# Mutating a minibinder against an actinomycete ferredoxin

The starting design was a helical minibinder of 79 residues, with its second and fourth helices lying against a ferredoxin from Actinomycetes. All structures here were modelled, and each gain or loss in binding was computed rather than measured.

Target sequence: MAWHVEVDEHTCIGSGMCASLMPEIFELEGATARTRAETVEPDETVLDAADSCPAMAITVTAGKEVVGPRP

Starting binder: NLLLDNGLSLEFLAEFRAFNPRIMMKALADVRKLDEVRRDLEDFVRETERELGPERAEVLRMVLEIQFPRMARVVRRRQ

Backbone model:
């Protein structure tokens, strides 16, 4: 089941952590990050990107369930 | 962007976004280097204070104090 990954541009501070962990999914554009695609194949490193975001700007969902950032 | 809103420049943001991947990759390669990474964070704050003054350095410190534990948790989980 594909995951949906969203970056909140208003919250993002451009740390670059997500793009370093998953460059095929996250890219930096201007002052913030964005995703290259709306859905991705499940990968724990995507959760690591959400977990390590200093602004908590990344949300990962599987269907209706938020799976990242993890508690 | 909180950093830009508090007077840090796009030039600073370029340094910030280059710094973070380096410390993340260092810590992922060897979890024992989290102590070095902590020192690298303090050095970055100190350099920012010298270049941009104490107020902007404090903004950076507040962000890095949130960032480090989150990074460390990811690094330790991947052990």
């Amino acid at each position: 089941m594909a995951w949906h990954v969203e970056v909140d541009e208003h919250t993002c501070i451009g740390s670059g952590m997500c793009a370093s962990l998953m460059p095929e999914i996250f890219e930096l554009e201007g002052a913030t990050a964005r995703t290259r695609a709306e859905t991705v194949e499940p990968d724990e490193t995507v959760l690591d990107a959400a977990d390590s975001c200093p602004a908590m700007a990344i949300t990962v969902t599987a269907g209706k369930e938020v799976v990242g950032p993890r508690p | 962007n909180l950093l830009l809103d508090n007077g840090l420049s796009l030039e600073f943001l370029a340094e910030f976004r280059a710094f973070n991947p380096r410390i993340m990759m260092k810590a992922l390669a060897d979890v024992r280097k989290l102590d070095e990474v902590r020192r690298d964070l303090e050095d970055f704050v100190r350099e920012t204070e010298r270049e941009l003054g104490p107020e902007r350095a404090e903004v950076l410190r507040m962000v890095l104090e949130i960032q480090f534990p989150r990074m460390a948790r990811v690094v330790r989980r991947r052990q």

Binder helix 2 followed the target's I13–G14–S15 loop and the nearby helix carrying M17, S20 and L21. The binder's F16 lay on that loop, while its N1, R17 and N20 hydrogen-bonded to the target backbone. Helix 4 crossed target P54 and S52 and reached an acidic patch, where binder R77 and R78 formed salt bridges with target D51 and D48, respectively.

Each step mutated the current lead, meaning the best binder up to that point.

## Step 1: F16V

F16V reduced predicted binding. The helix 2 phenylalanine had covered target I13, G14 and S15, whereas valine only grazed S15, and binder L13 also lost contact with target G14. Glycine leaves a loop's backbone exposed for a flat ring to rest on, and valine was probably too short to do the same. The starting design remained the lead.

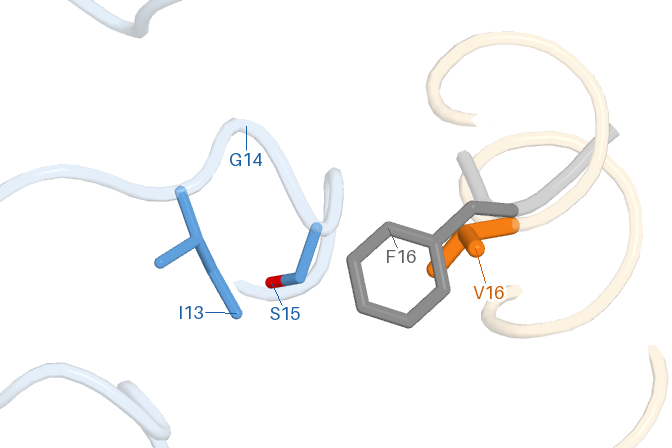
F16V beside target I13, G14 and S15, with the old side chain gray, the new one orange and target residues blue. These views use one predicted model apiece and draw its polar contacts as dashes; the text follows the consensus of the predictions, so the two can differ.

## Step 2: F16W and E42R

Together, F16W and E42R improved predicted binding. Tryptophan kept the contacts with target I13, G14 and S15 and also reached P54. Binder R17 gained a hydrogen bond to the backbone of target A31, although binder L13 left target G14. Position 42, on helix 3, had no stable target contact before or after. The larger ring seemed the likelier cause, but neither mutation was tested alone. Both were carried forward.

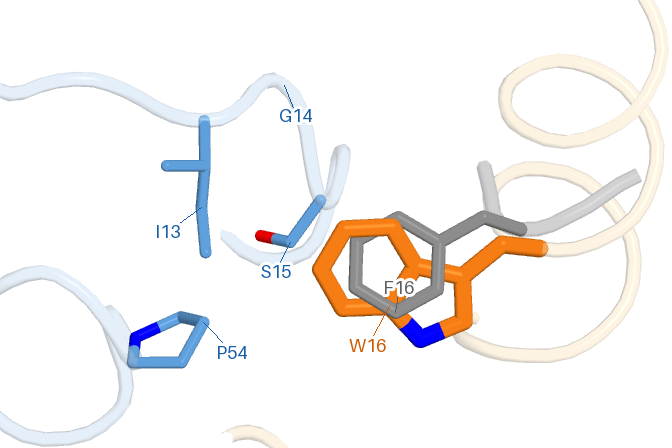
F16W with target I13, G14, S15 and P54.

## Step 3: E11D, A18K and M62R

With E11D, A18K and M62R, predicted binding was greatly reduced. None of the original residues, on helices 2 and 4, had consistently touched the target, yet the variant could not be placed reliably. The contacts offered no explanation, and the lead stayed as it was.

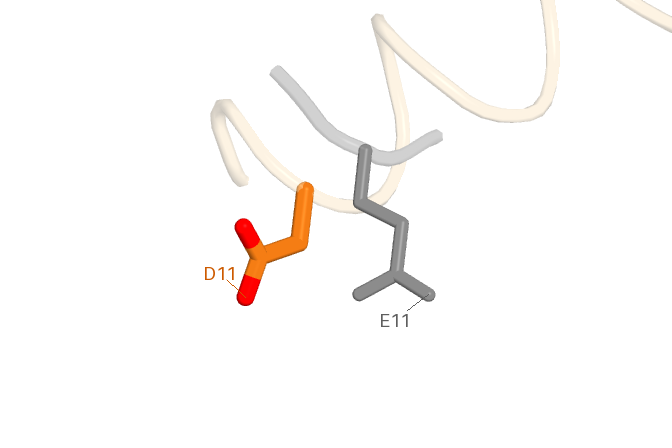
E11D, with no target residue near enough to draw.

## Step 4: P21H

The single mutation P21H improved predicted binding. Proline had rested against target S20, and histidine kept that contact while adding a hydrogen bond to it. Binder M25 now met target S20, binder Q67 reached target M17, and binder R70 bonded to the backbone of target C53. In exchange, binder L3 and W16 lost target I13 and P54, respectively.

The new hydrogen bond may have helped, as may relieving helix 2 of proline's backbone constraints. H21 joined W16 and R42 in the current lead.

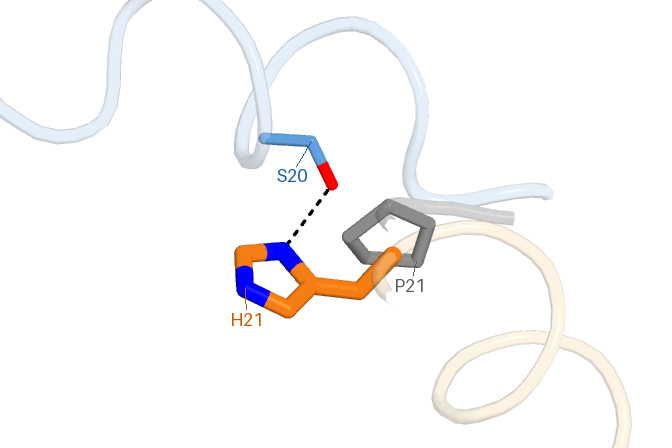
P21H next to target S20.

## Step 5: R17L and M25L

Pairing R17L with M25L sharply reduced predicted binding. In the lead, binder R17 lay against target G16 and L28, and binder M25 against target S20. The variant had no dependable pose. Leucine lacks arginine's reach and its ability to donate side-chain hydrogen bonds, a plausible cost beside exposed backbone, though M25L could also have contributed. Neither was kept.

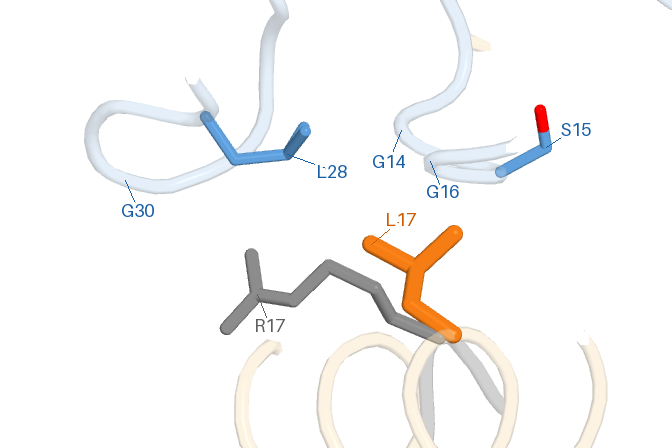
R17L overlaid on the earlier pose, with target G14, S15, G16, L28 and G30.

## Step 6: W16H and H21Y

W16H plus H21Y left predicted binding much reduced. Histidine at 16 held none of tryptophan's contacts with target I13, G14 and S15. Tyrosine at 21 lost the hydrogen bond to target S20 and only brushed that residue and the neighbouring loop.

The binder shifted, bringing its M24 onto target S15 and P54 and breaking its N1 hydrogen bonds to target I13 and A31. As in step 1, a smaller residue at 16 may have covered the loop poorly, but the tyrosine's effect could not be separated out. The pair was discarded.

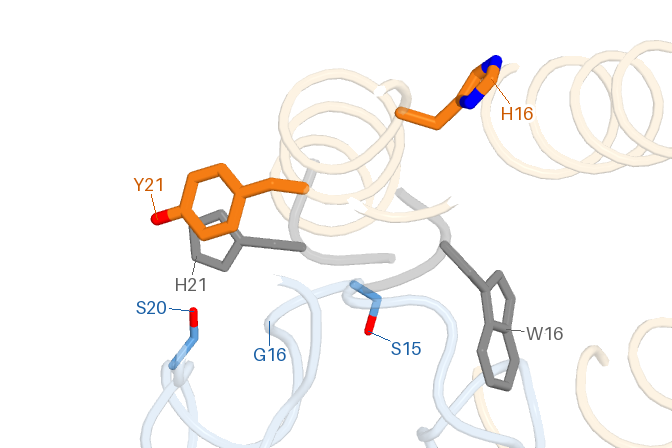
W16H and H21Y near target S15, G16 and S20, with the old binder overlaid on the new pose.

## Step 7: Q67F and M71R

After Q67F and M71R on helix 4, predicted binding fell steeply. Both original residues had touched target M17, and binder Q67 also met target P54. No reliable complex emerged. A rigid ring might have crowded this spot, or a charge might have been poorly tolerated against the nonpolar methionine. The current lead stood.

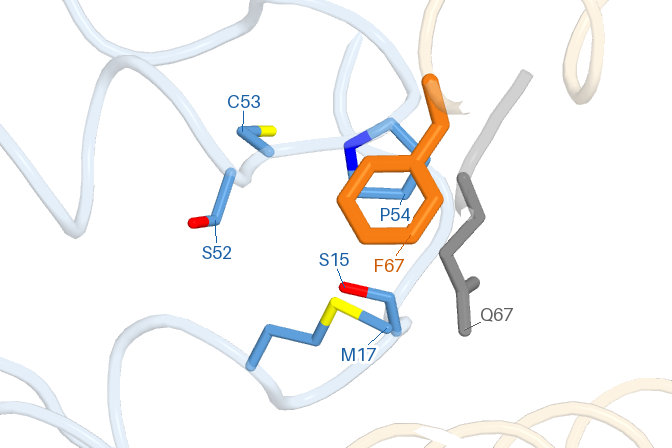
Q67F among target S15, M17, S52, C53 and P54.

## Step 8: R17Y and R78N

Combining R17Y and R78N greatly reduced predicted binding. Residue 17 moved from target G16 and L28 to I13, S15, P54 and A55 as the binder changed position, and binder N1 traded its backbone partners for target T11. Asparagine at 78 could hydrogen-bond to target D48, but arginine's salt bridge to that residue and its bond to target T45 were gone. Disturbing both ends of the interface probably explained the loss, and both arginines were retained.

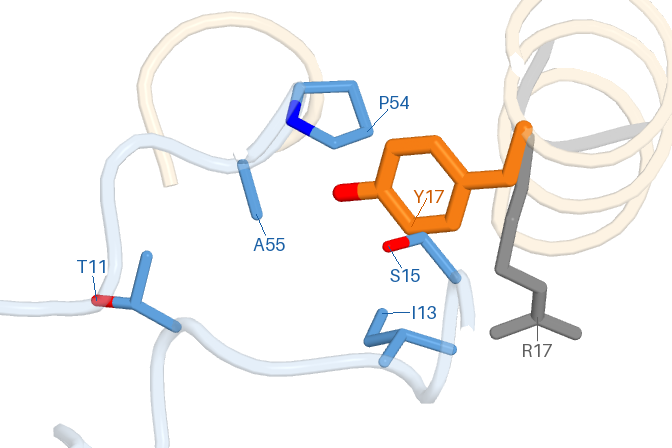
R17Y with target T11, I13, S15, P54 and A55, the old binder superimposed on the new pose.

## Step 9: M25R and R77P

The M25R and R77P variant showed strongly reduced predicted binding. Arginine at 25 replaced packing against target S20 with a hydrogen bond to its backbone. Proline at 77 made no lasting contact, giving up salt bridges to target D48 and D51. Binder W16 also lost target G14. The missing charge pairs and a proline within helix 4 were reasonable suspects, although R77P was not tested alone. Neither mutation went forward.

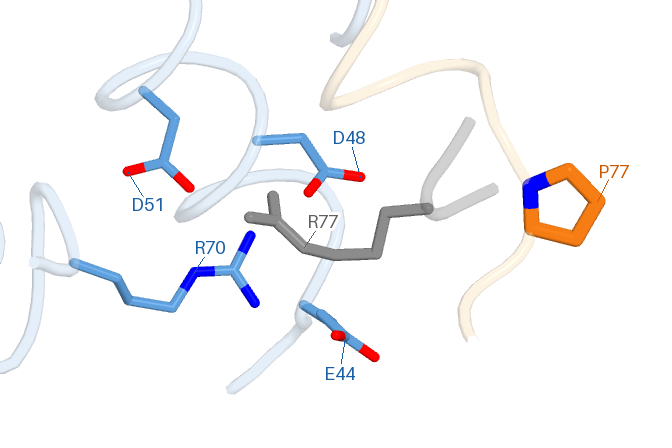
R77P facing target E44, D48, D51 and R70.

## Step 10: L10R, R17Q and R73W

L10R, R17Q and R73W brought a large reduction in predicted binding. Arginine at 10 only skimmed target A31, where leucine had packed. Glutamine at 17 still touched target L28 and bonded to the backbone of target G14 and G30.

Tryptophan at 73 gave up a hydrogen bond to the backbone of target P71 and settled against target D51 and R70. Binder R77 lost its contacts with those same residues, suggesting that the ring displaced a useful salt bridge. All three were dropped.

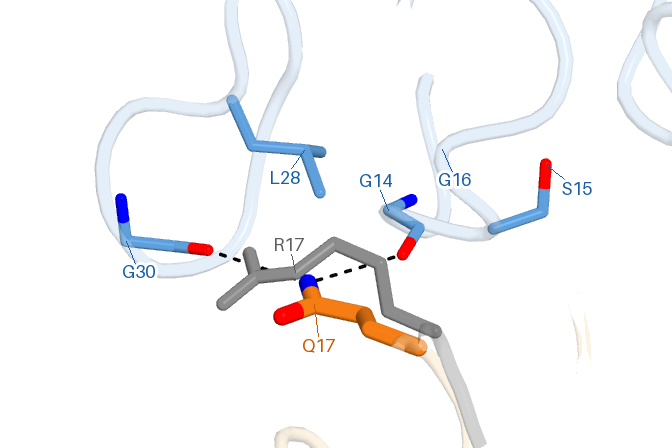
R17Q beside target G14, S15, G16, L28 and G30.

## Step 11: H21Y, R70W and V74Y

When H21Y, R70W and V74Y were introduced, predicted binding was heavily reduced. Binder H21 had bonded to target S20, binder R70 had met target S52, C53 and M56, and binder V74 had sat against target D48, D51 and S52. The bulky rings may not have fitted, but without a trustworthy pose the cause stayed uncertain. The lead was unchanged.

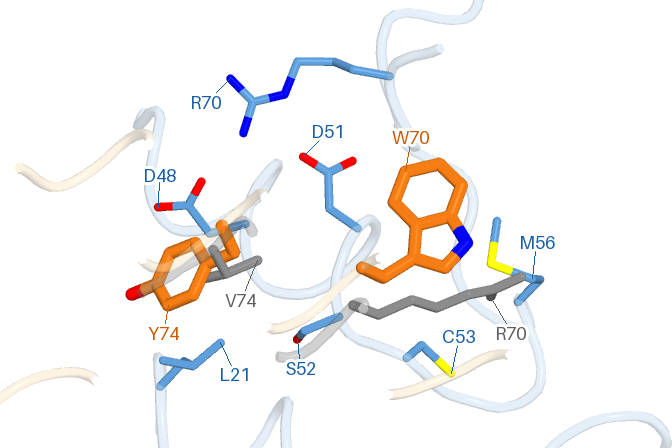
Binder R70W and V74Y with target L21, D48, D51, S52, C53, M56 and R70.

## Step 12: V74Y

V74Y alone greatly reduced predicted binding. Again the binder could not be placed with confidence, so this mutation could have sufficed for the previous result, though that did not clear its two companions. Valine sat close against the target helix bearing D48, D51 and S52, where there was probably no room for tyrosine. Valine stayed.

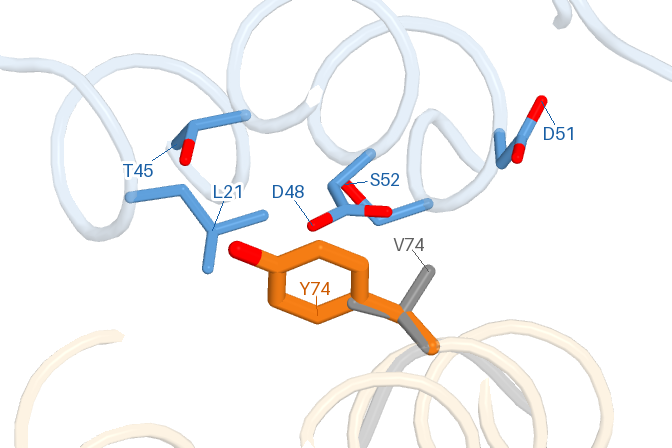
V74Y overlaid on the earlier pose, with target L21, T45, D48, D51 and S52.

## Step 13: R17E and M24H

Making R17E and M24H together reduced predicted binding by a wide margin. The original residues had touched target G16 and L28 from position 17, and target L21 from position 24. No convincing pose remained. Glutamate would be a poor partner for backbone carbonyls, and histidine is more polar than methionine against a leucine, so either could have been responsible. Both were set aside.

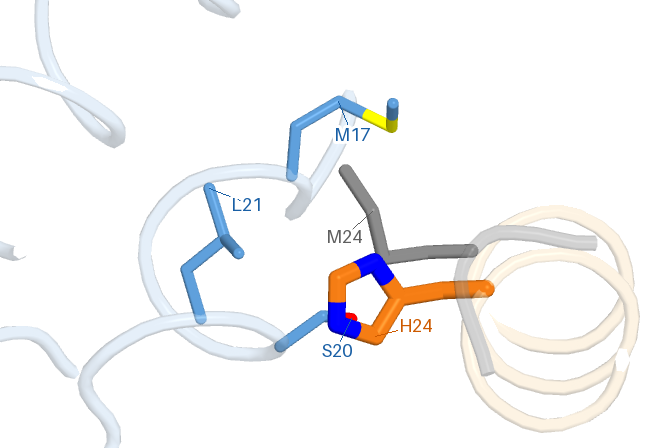
M24H superimposed on the earlier pose, near target M17, S20 and L21.

## Step 14: D35E, L41M and R46M

With D35E, L41M and R46M, all on helix 3, predicted binding dropped sharply. These positions had no persistent target contact in either design. Even so, binder W16 lost target G14, binder H21 stopped packing against target S20, and binder R70 lost its bond to target C53. Altered packing within the binder might have moved the interface helices, but direct contacts did not explain it. The set was not kept.

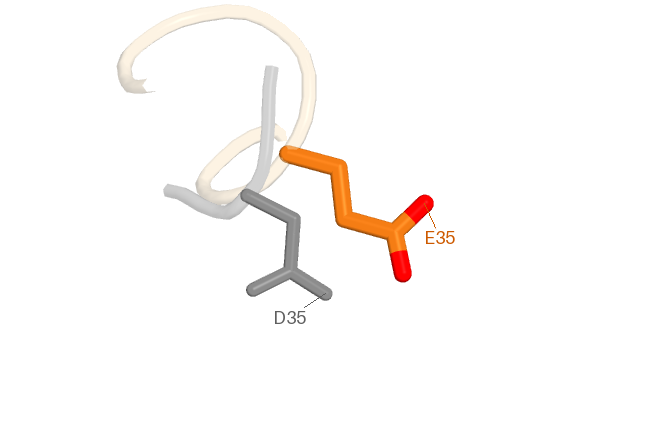
D35E with the old binder overlaid on the new pose and no target residue within drawing range.

## Step 15: R17I and H21T

R17I with H21T gave far lower predicted binding. The lead's contacts from these positions to target G16, L28 and S20 could not be followed into the variant, whose placement was unreliable. Both replacements are short and beta-branched, which may have cost reach and destabilized helix 2. The step 4 design remained the current lead.

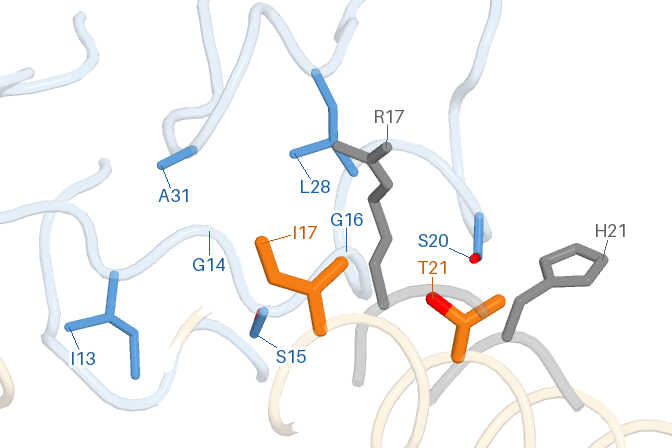
R17I and H21T with target I13, G14, S15, G16, S20, L28 and A31.

## Step 16: A14E, H21L and Q67E

A14E, H21L and Q67E jointly improved predicted binding. Position 14 made no regular target contact as either residue. Leucine at 21 packed against target S20 without histidine's hydrogen bond, glutamate at 67 kept target M17 but lost P54, and binder M25 came away from target S20.

These contacts did not explain the gain, and no single mutation could be credited. They did show that the bond to target S20 was dispensable in this combination, consistent with position 21 mainly needing a helix-compatible packing residue. All three were carried forward.

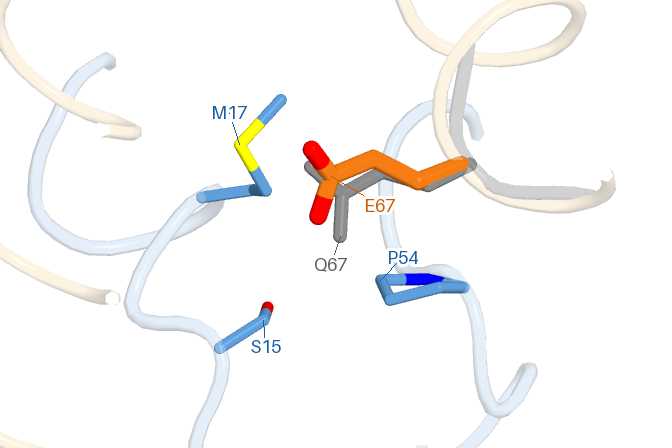
Q67E near target S15, M17 and P54.

## Step 17: L2V, L13R and N20D

L2V, L13R and N20D severely reduced predicted binding. Binder L2 had only grazed target I13, but binder L13 had packed against target A31, and binder N20 had bonded to the backbone of target S15 while touching M17. The variant had no credible pose. Arginine may have been ill-suited to a small nonpolar contact, and aspartate lacks asparagine's side-chain hydrogen-bond donor. None was adopted.

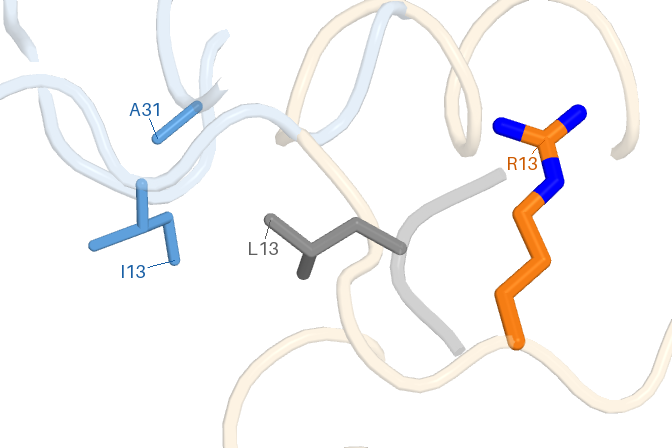
L13R overlaid on the earlier pose, beside target I13 and A31.

## The final design: A14E, F16W, P21L, E42R and Q67E

The step 16 design was the best overall, with a confidently modelled interface and predicted binding greatly improved over the start.

Final binder: NLLLDNGLSLEFLEEWRAFNLRIMMKALADVRKLDEVRRDLRDFVRETERELGPERAEVLRMVLEIEFPRMARVVRRRQ

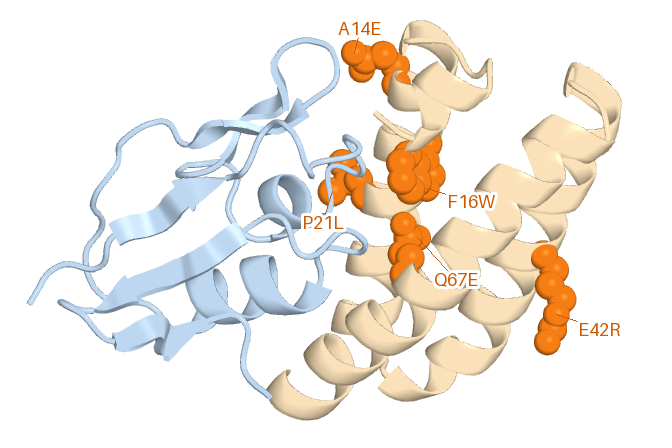
The final complex, with the target pale blue, the binder pale orange and side chains that differ from the start as orange spheres.

## What this target wants from a binder

On helix 2, the predictions favored a large aromatic at 16 over the target's I13–G14–S15 loop, and histidine or leucine in place of proline at 21, against target S20. They also favored keeping arginine at 17, which in the final model bonded to the backbone of target G14, G30 and A31. Every variant replacing it fared much worse, although each carried other mutations. Binder N1 and N20 supplied further backbone hydrogen bonds, while binder L13 and M24 provided nonpolar packing.

On helix 4, the favored arrangement was a compact valine at 74, glutamate at 67 and methionine at 71 against target M17, and arginines at 77 and 78 paired with target D51 and D48. Binder R70 lay on target S52 and M56, and binder R73 bonded to the backbone at the target's C-terminus.

The clearest things to avoid, each tested alone, were valine at 16 and tyrosine at 74. Combined mutations also argued against bulky aromatics at 21, 67, 70 and 73, new charges at 13, 20 and 71, and removing the arginines facing the acidic patch. Even positions away from the target called for care, since some sets of mutations there greatly reduced predicted binding.